# Designing a minibinder for a DUF6883 domain-containing protein

The target is a DUF6883 domain-containing protein from Opitutae.

Target sequence: MELPSKENCYVDERKVTDYLLNTSQMPAAAKARFFISCGFTLDEWPELARALKAHGQTQCVVGTTESAYGAKYEIEGPLKCPDSRSPVVRSVWQIDKDELAPRLITAYPVLK

Starting binder sequence: GFDYERFREDTLRARAEGNLREYARLLVEYVRYLKRRGASREELEIAASQLFDYKYDPGQKRVPEEEFQELLRELFEAVQ

Structure prediction before any mutation:
């Protein structure tokens, strides 16, 4: 199962710079520290955005749900990182109502 | 015991329904499970940080900041 319209999925700059790589406020910073430990940096934030876009385009849908805001899709699989690691990550995407392109909501490592 | 696939499904549903309290409850269960398995403090904090996915999702129902902070405190007590 694939992300619908996966070719058009996108990652908003502020999602990366203000949240996923933002180390300024604990406890939210724990997630940012994870991505930094994999070699991502705020100065080259587009590298994380590109990695997450590729994750959404190439990894498998493991869950879907609908809400008042549109459809959400969970994608799970290895994330290619600058330090050559490929930790298993879940990225969450939403296709807003009346839109076609999935937008990134969040991402985090899968701990089982 | 803990069922990761059921946890995944339940958290996706709680988020879709805008149910912050249920989402936080599920994260507490997850953190407790990880702690029992010997997860590091860093791993527990990463798991707990998922509560912020609700706060920073512009498509989610607004919640009072006091309620969010209450749930965050309870969740990080489980990390301790």
């Amino acid at each position: 199962m694939e992300l619908p319209s996966k070719e058009n999925c996108y990652v908003d700059e502020r999602k990366v710079t203000d949240y996923l790589l933002n180390t300024s406020q604990m406890p939210a910073a724990a997630k940012a520290r994870f991505f930094i430990s994999c070699g991502f940096t705020l100065d080259e934030w587009p590298e994380l955005a590109r990695a997450l876009k590729a994750h959404g385009q190439t990894q498998c849908v493991v869950g879907t749900t609908e809400s008042a805001y549109g459809a959400k899709y969970e994608i799970e699989g290895p994330l290619k990182c600058p330090d050559s690691r490929s930790p298993v990550v879940r990225s969450v995407w939403q296709i807003d109502k009346d839109e076609l392109a999935p937008r990134l909501i969040t991402a985090y490592p899968v701990l089982k | 015991g803990f069922d990761y696939e059921r946890f995944r499904e339940d958290t996706l549903r709680a988020r879709a329904e805008g149910n912050l309290r249920e989402y936080a409850r599920l994260l507490v269960e997850y953190v407790r499970y990880l702690k029992r398995r010997g997860a590091s403090r860093e791993e527990l904090e990463i798991a707990a940080s998922q509560l912020f996915d609700y706060k920073y999702d512009p498509g989610q129902k607004r919640v009072p900041e006091e309620e969010f902070q209450e749930l965050l405190r309870e969740l990080f007590e489980a990390v301790q």

Every structure and binding effect described here is computed, not measured.

## The target's C-terminal tail and the binder's loop

Problem: Binder Y30 rests against target L111 and hydrogen-bonds to its backbone. In deciding what to keep, should we expect Y30H to bind worse than the starting sequence?

Solution: No, it is predicted to bind better. H30 preserves both interactions, and binder I46 now also reaches L111. The smaller ring may let the target's tail settle closer. This mutant becomes the parent sequence, on which mutations are made until a better mutant replaces it.

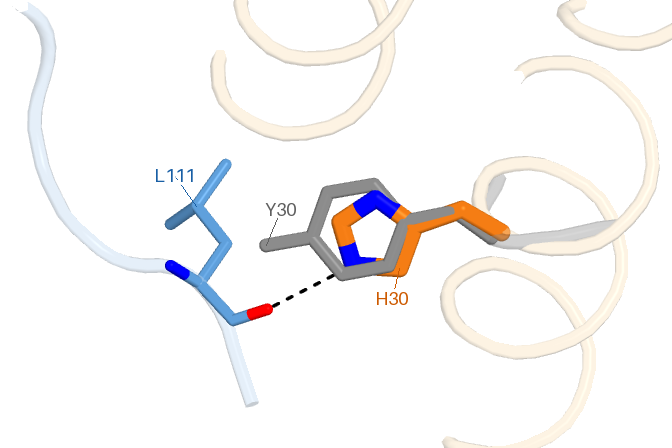
Y30H beside target L111, with the old side chain in gray, the new one in orange and the target in blue. Here and below, any dashes link polar atoms that lie close in one sampled model; the discussion ignores those that don't recur across predictions.

Problem: Binder P58, in a loop, only grazes target R103. What does P58W do to binding?

Solution: It leaves predicted binding about the same. The tryptophan lies against target D12, R14 and K15, but these charged residues probably offer a large aromatic ring little reward. The parent sequence keeps P58.

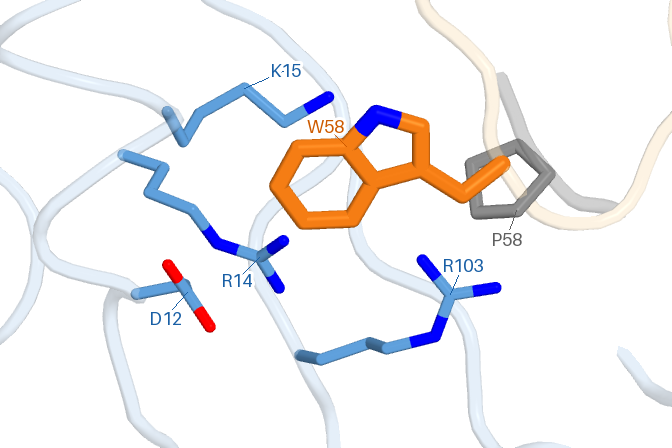
P58W with target D12, R14, K15 and R103.

Problem: Binder L34, in helix 2, leans on target L111. Is L34E expected to increase affinity?

Solution: No, a large decrease is expected. E34 finds no stable partner, and binder Y4 loses its contacts with target R90 and V110. A carboxylate is likely a poor neighbor for the nonpolar side chain of L111.

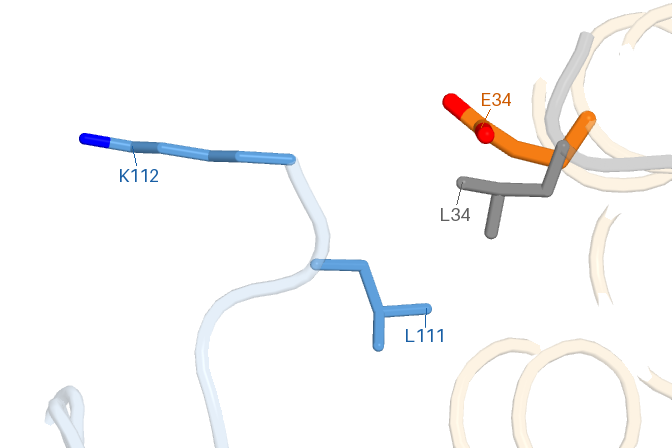
L34E near target L111 and K112.

Problem: L34N replaces the same leucine, next to target L111, with a neutral polar residue. What is the impact on binding strength?

Solution: Predicted binding strength decreases. N34 still touches L111, but binder I46 no longer does. This corner seems to prefer a hydrophobic side chain, with an amide costing less than a charge. L34 stays.

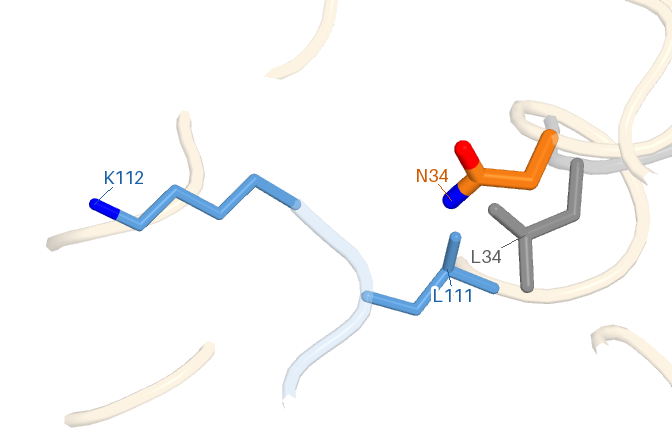
L34N near target L111 and K112.

## The target's strands and the surface around Y19

Problem: Binder R8, in helix 1, hydrogen-bonds to the backbone of target V62, forms a salt bridge with E74 and lies against the like-charged R90. Should R8K bind worse than the parent sequence?

Solution: Yes, it is predicted to bind far worse. K8 pairs with target E76 and stays beside R90, while binder L12 loses target T64. Lysine plausibly retains the repulsion from R90 while giving up the bonds that offset it.

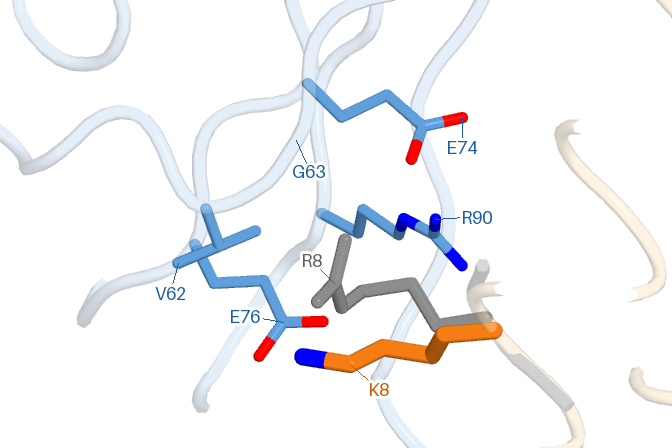
R8K among target V62, G63, E74, E76 and R90.

Problem: Binder D53, in helix 3, hydrogen-bonds to target Y19 and T106, forms a salt bridge with K31 and touches Y108. How does D53E affect binding?

Solution: It impairs predicted binding. E53 keeps the side-chain partners, but its backbone hydrogen bond to Y19 disappears. Binder R15 replaces R8 as the partner of target E74, and binder L12 loses target G63 and T64. The extra methylene may nudge the binder out of register.

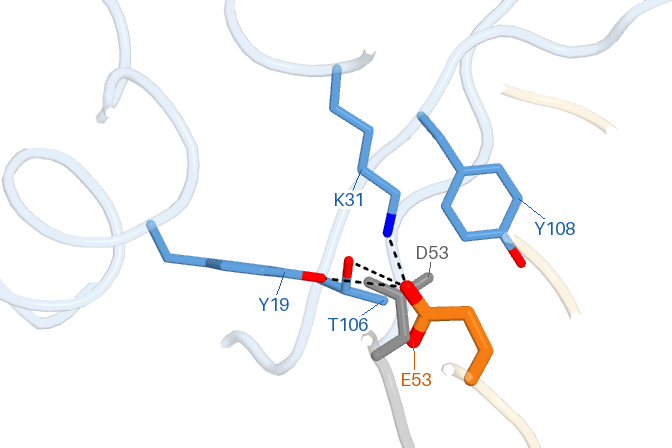
D53E with target Y19, K31, T106 and Y108.

Problem: Binder F52 nestles against target Y19, P27 and A28. Is F52P expected to raise affinity?

Solution: No, a decrease is expected. P52 has the same neighbors, yet the hydrogen bonds from binder Y4 to target R90 and from binder H30 to target L111 vanish. Proline lacks a backbone NH and may distort helix 3, with effects across the interface.

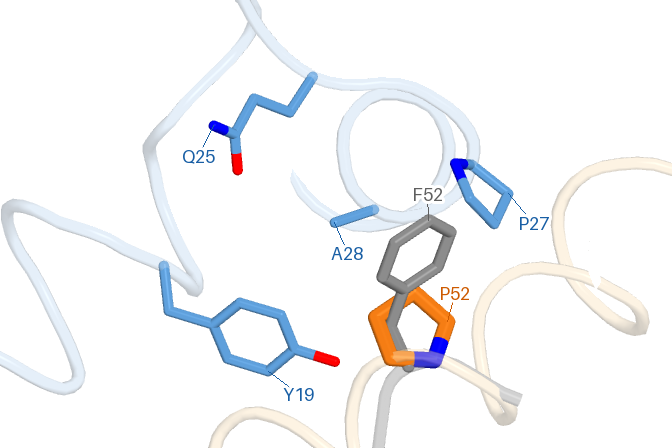
F52P with target Y19, Q25, P27 and A28.

## The patch around target A30

Problem: Binder I46 contacts target A30, P109 and L111. What impact does I46V have on binding strength?

Solution: Computed binding strength is essentially unaffected. Valine reaches the same residues, suggesting that isoleucine's extra carbon contributes little. The parent sequence keeps I46.

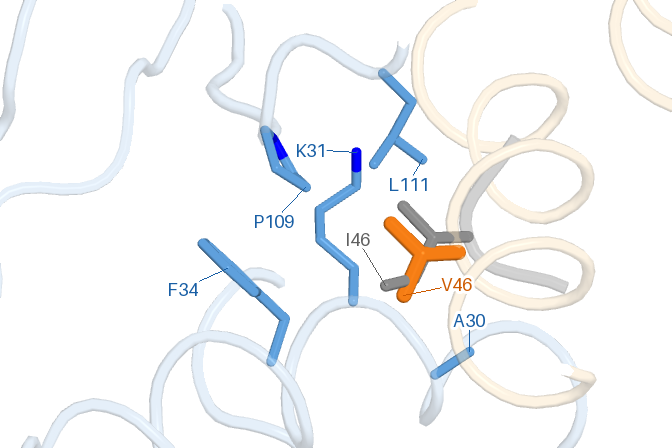
I46V with target A30, K31, F34, P109 and L111.

Problem: I46N puts an amide where isoleucine meets the nonpolar target residues A30, P109 and L111. Should this mutant bind worse than the parent sequence?

Solution: No, it is predicted to bind about as well. N46 only brushes A30, and the binder repositions: its Y4 leaves target R90, V110 and K112, while its L12 meets target G70, A71 and Q94. The gains may balance the losses. The mutation is not kept.

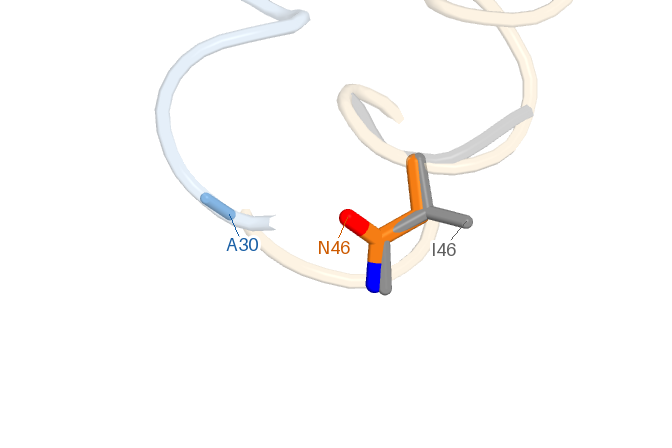
I46N beside target A30, with the old binder superimposed on the new pose.

## Helix 1, the polar center and the adjoining loop

Problem: Binder R8 bonds to target V62 and E74 while sitting close to the positive R90. What does shortening it with R8S do to binding?

Solution: It enhances predicted binding. The binder shifts, S8 hydrogen-bonds to target T65 and K72, and binder T11 also bonds to K72. Binder Y4 gives up target R90, V110 and K112. Unlike lysine, serine removes the positive charge, which may help the helix find a better fit. R8S joins Y30H in the parent sequence.

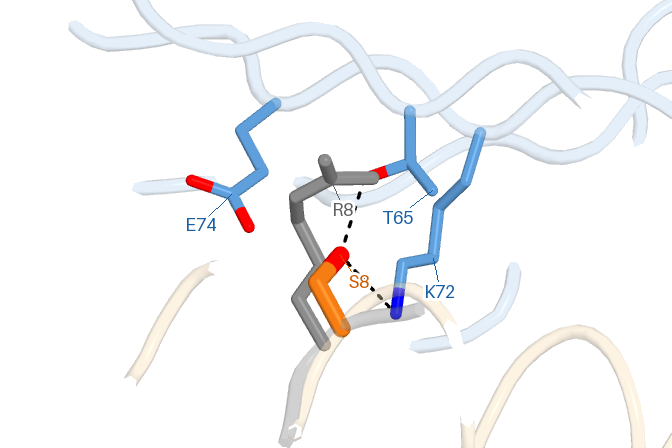
R8S with target T65, K72 and E74, with the old binder superimposed on the new pose.

Problem: In this pose, binder D53 hydrogen-bonds to target Y19 and T106, pairs with K31, touches I105 and makes a backbone hydrogen bond to K15. Is D53M expected to increase affinity?

Solution: No, a large drop is expected. Methionine preserves the packing and the backbone bond but loses the side-chain hydrogen bonds and salt bridge. Together with D53E, this suggests that the site needs a carboxylate at aspartate's length.

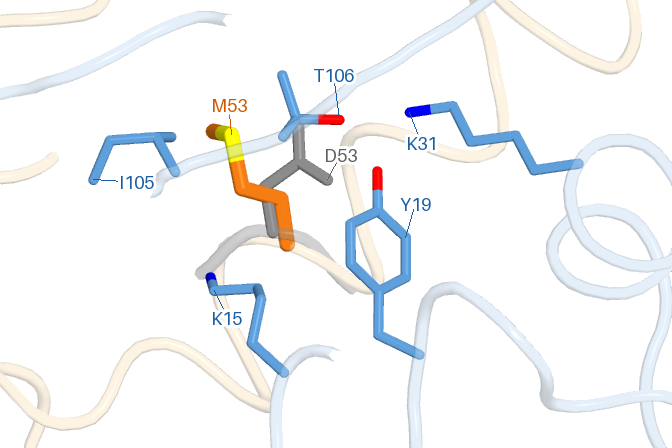
D53M with target K15, Y19, K31, I105 and T106.

Problem: Binder G59, in the loop, makes only glancing contact with target R103. How does G59S change binding strength?

Solution: Predicted binding strength hardly changes. S59 hydrogen-bonds to R103, but a bond at the rim may do little more than replace one with water. G59 stays.

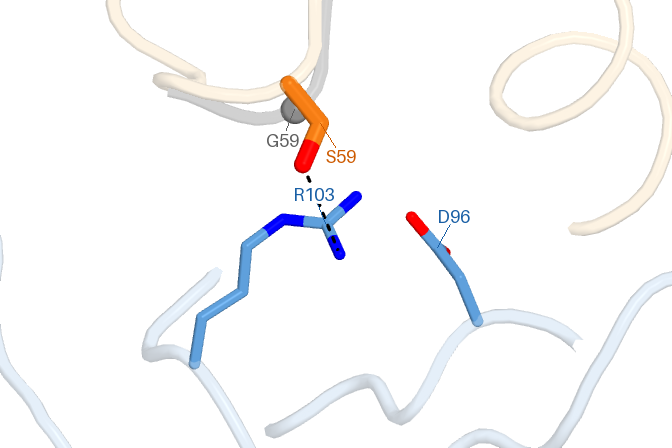
G59S near target D96 and R103.

Problem: Binder T11 hydrogen-bonds to target K72. Should T11D, which offers that lysine a negative charge, bind worse than the parent sequence?

Solution: Yes, it is predicted to bind far worse. The mutant cannot be placed reliably on the target, so there are no trustworthy contacts to explain the result. Aspartate's low helix propensity is one possible cause.

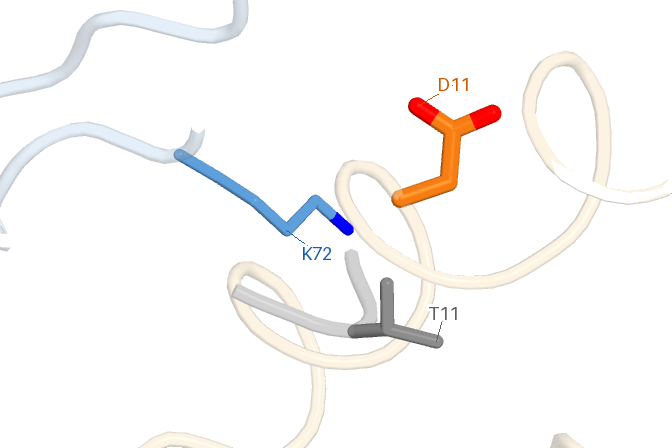
T11D beside target K72, with the mutant superimposed on the earlier design's pose.

Problem: Binder R13 lies along target Y69 and hydrogen-bonds to it. What does R13L do to binding?

Solution: It leaves modelled binding roughly unchanged. Leucine still touches Y69 without the hydrogen bond, which suggests that the bond adds little. The parent sequence keeps R13.

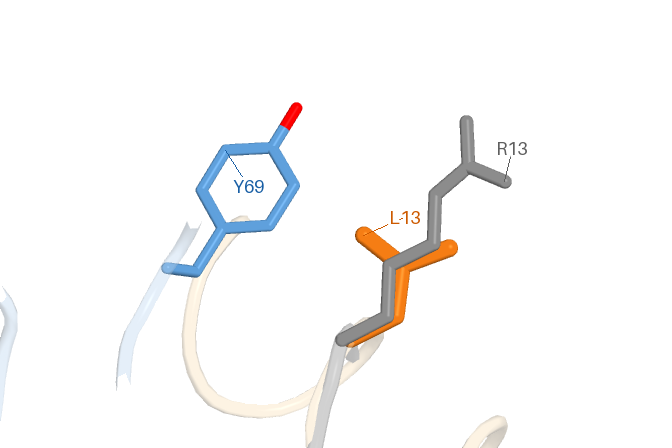
R13L beside target Y69.

Problem: Binder Q60, in the loop, has no lasting contact with the target. Is Q60F expected to improve affinity?

Solution: Yes, an increase is expected. F60 has no stable target partner either, but the binder moves again. Its S8 trades contacts at target T65 and K72 for a hydrogen bond to R90, its Y4 regains target K112, and its L12 meets target G63. The effect seems indirect, and the contacts do not reveal its cause. Q60F enters the parent sequence.

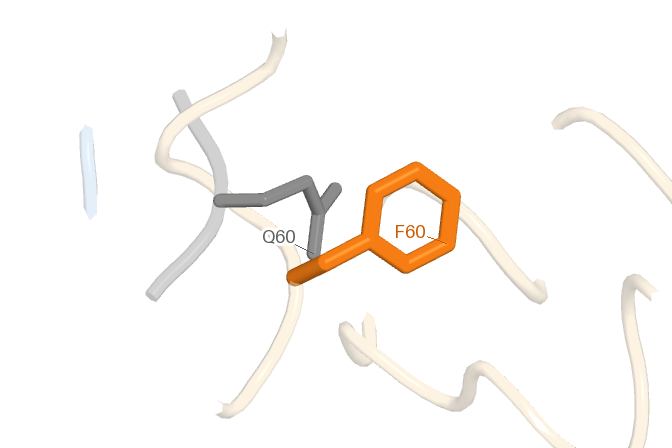
Q60F, with the old binder superimposed on the new pose and no target residue near enough to draw.

## Packing along the target's tail and strands

Problem: Binder L34 now touches target L111 and K112. What is the impact of L34I on binding strength?

Solution: Predicted binding strength is about the same. I34 retains K112 but loses L111. Set beside glutamate and asparagine, this suggests that hydrophobic character matters more here than exact shape. L34 stays.

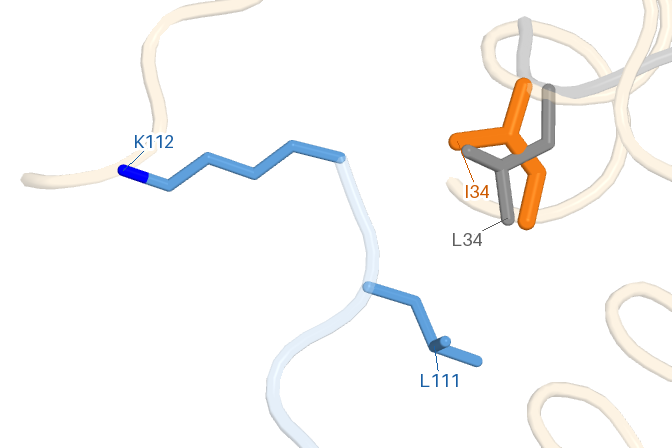
L34I near target L111 and K112.

Problem: Binder L12 sits on the strand surface formed by target G63, T64, T65 and E74. Should L12Y bind worse than the parent sequence?

Solution: Yes, much weaker binding is predicted. The binder slides, and Y12 lies among target T65, E66, S67, K72 and Q94, hydrogen-bonding to the backbone of G70 and A71. Binder S8 loses target R90, and binder Y4 loses target K112. The ring is probably too bulky for leucine's place, and its new contacts appear not to repay the move.

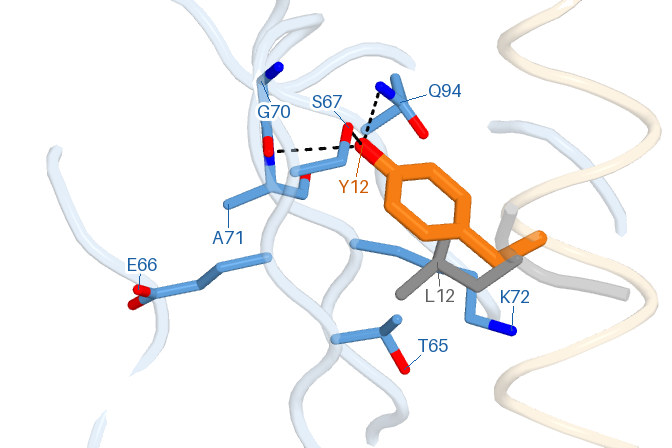
L12Y with target T65, E66, S67, G70, A71, K72 and Q94, with the old binder superimposed on the new pose.

Problem: Binder Y4 rests against target K112. What does removing its hydroxyl with Y4F do to binding?

Solution: It leaves predicted binding much as it is. F4 touches target R90 and V110 as well as K112, while binder L12 loses target E74 and binder L34 loses K112. These changes may cancel out, and Y4 stays.

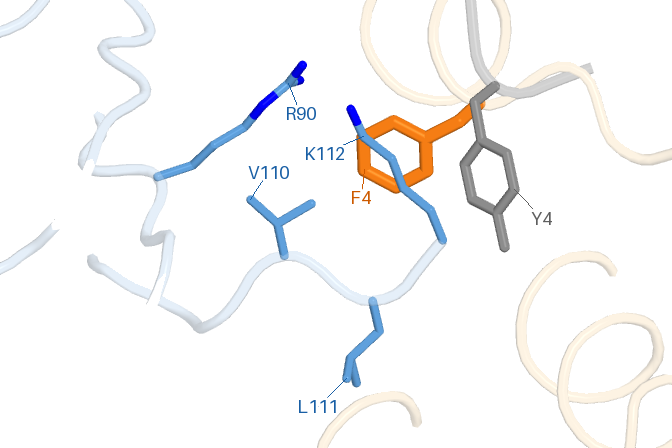
Y4F with target R90, V110, L111 and K112.

## What this target wants from a binder

The best design carries Y30H, R8S and Q60F. It is predicted to bind far better than the starting sequence, and its interface is modelled with confidence.

Final binder sequence: GFDYERFSEDTLRARAEGNLREYARLLVEHVRYLKRRGASREELEIAASQLFDYKYDPGFKRVPEEEFQELLRELFEAVQ

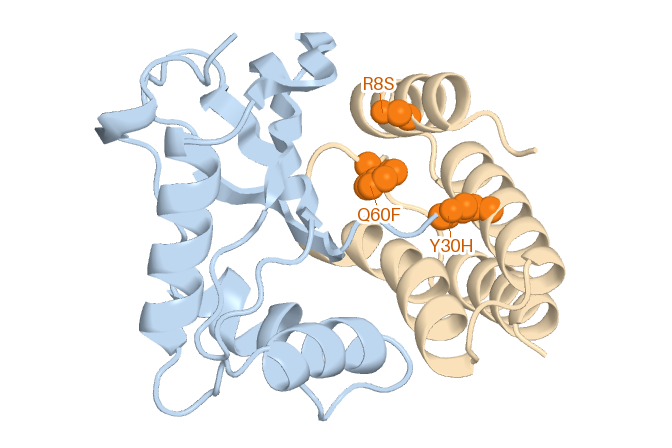
The final complex, with the target in pale blue, the binder in pale orange and the side chains that differ from the start as orange spheres.

At the center, the predictions favor aspartate at binder position 53, where a short carboxylate meets target Y19, K31 and T106. Next to it, they favor phenylalanine over proline at position 52, against target Y19, P27 and A28. Binder Y56 also covers Y19, binder D57 pairs with target K72, and binder L72 and F76 touch target P27, although no mutant tests these positions.

At the target's tail, the predictions favor histidine at binder position 30, bonded to the backbone of target L111, and a hydrophobic leucine or isoleucine at binder position 34. On the target's strands, they favor a small, neutral serine at binder position 8 and leucine rather than tyrosine at position 12. Phenylalanine at binder position 60 helps for reasons that remain unclear. Binder positions 4, 13, 46, 58 and 59 accept the mutations tried without clear gain.

The predictions argue against lengthening binder D53 or making it nonpolar, and against polar residues at 34, proline at 52, lysine at 8, aspartate at 11 and a bulky ring at 12. Extra contacts alone do not ensure better predicted binding, so judge each mutation by what happens across the whole interface.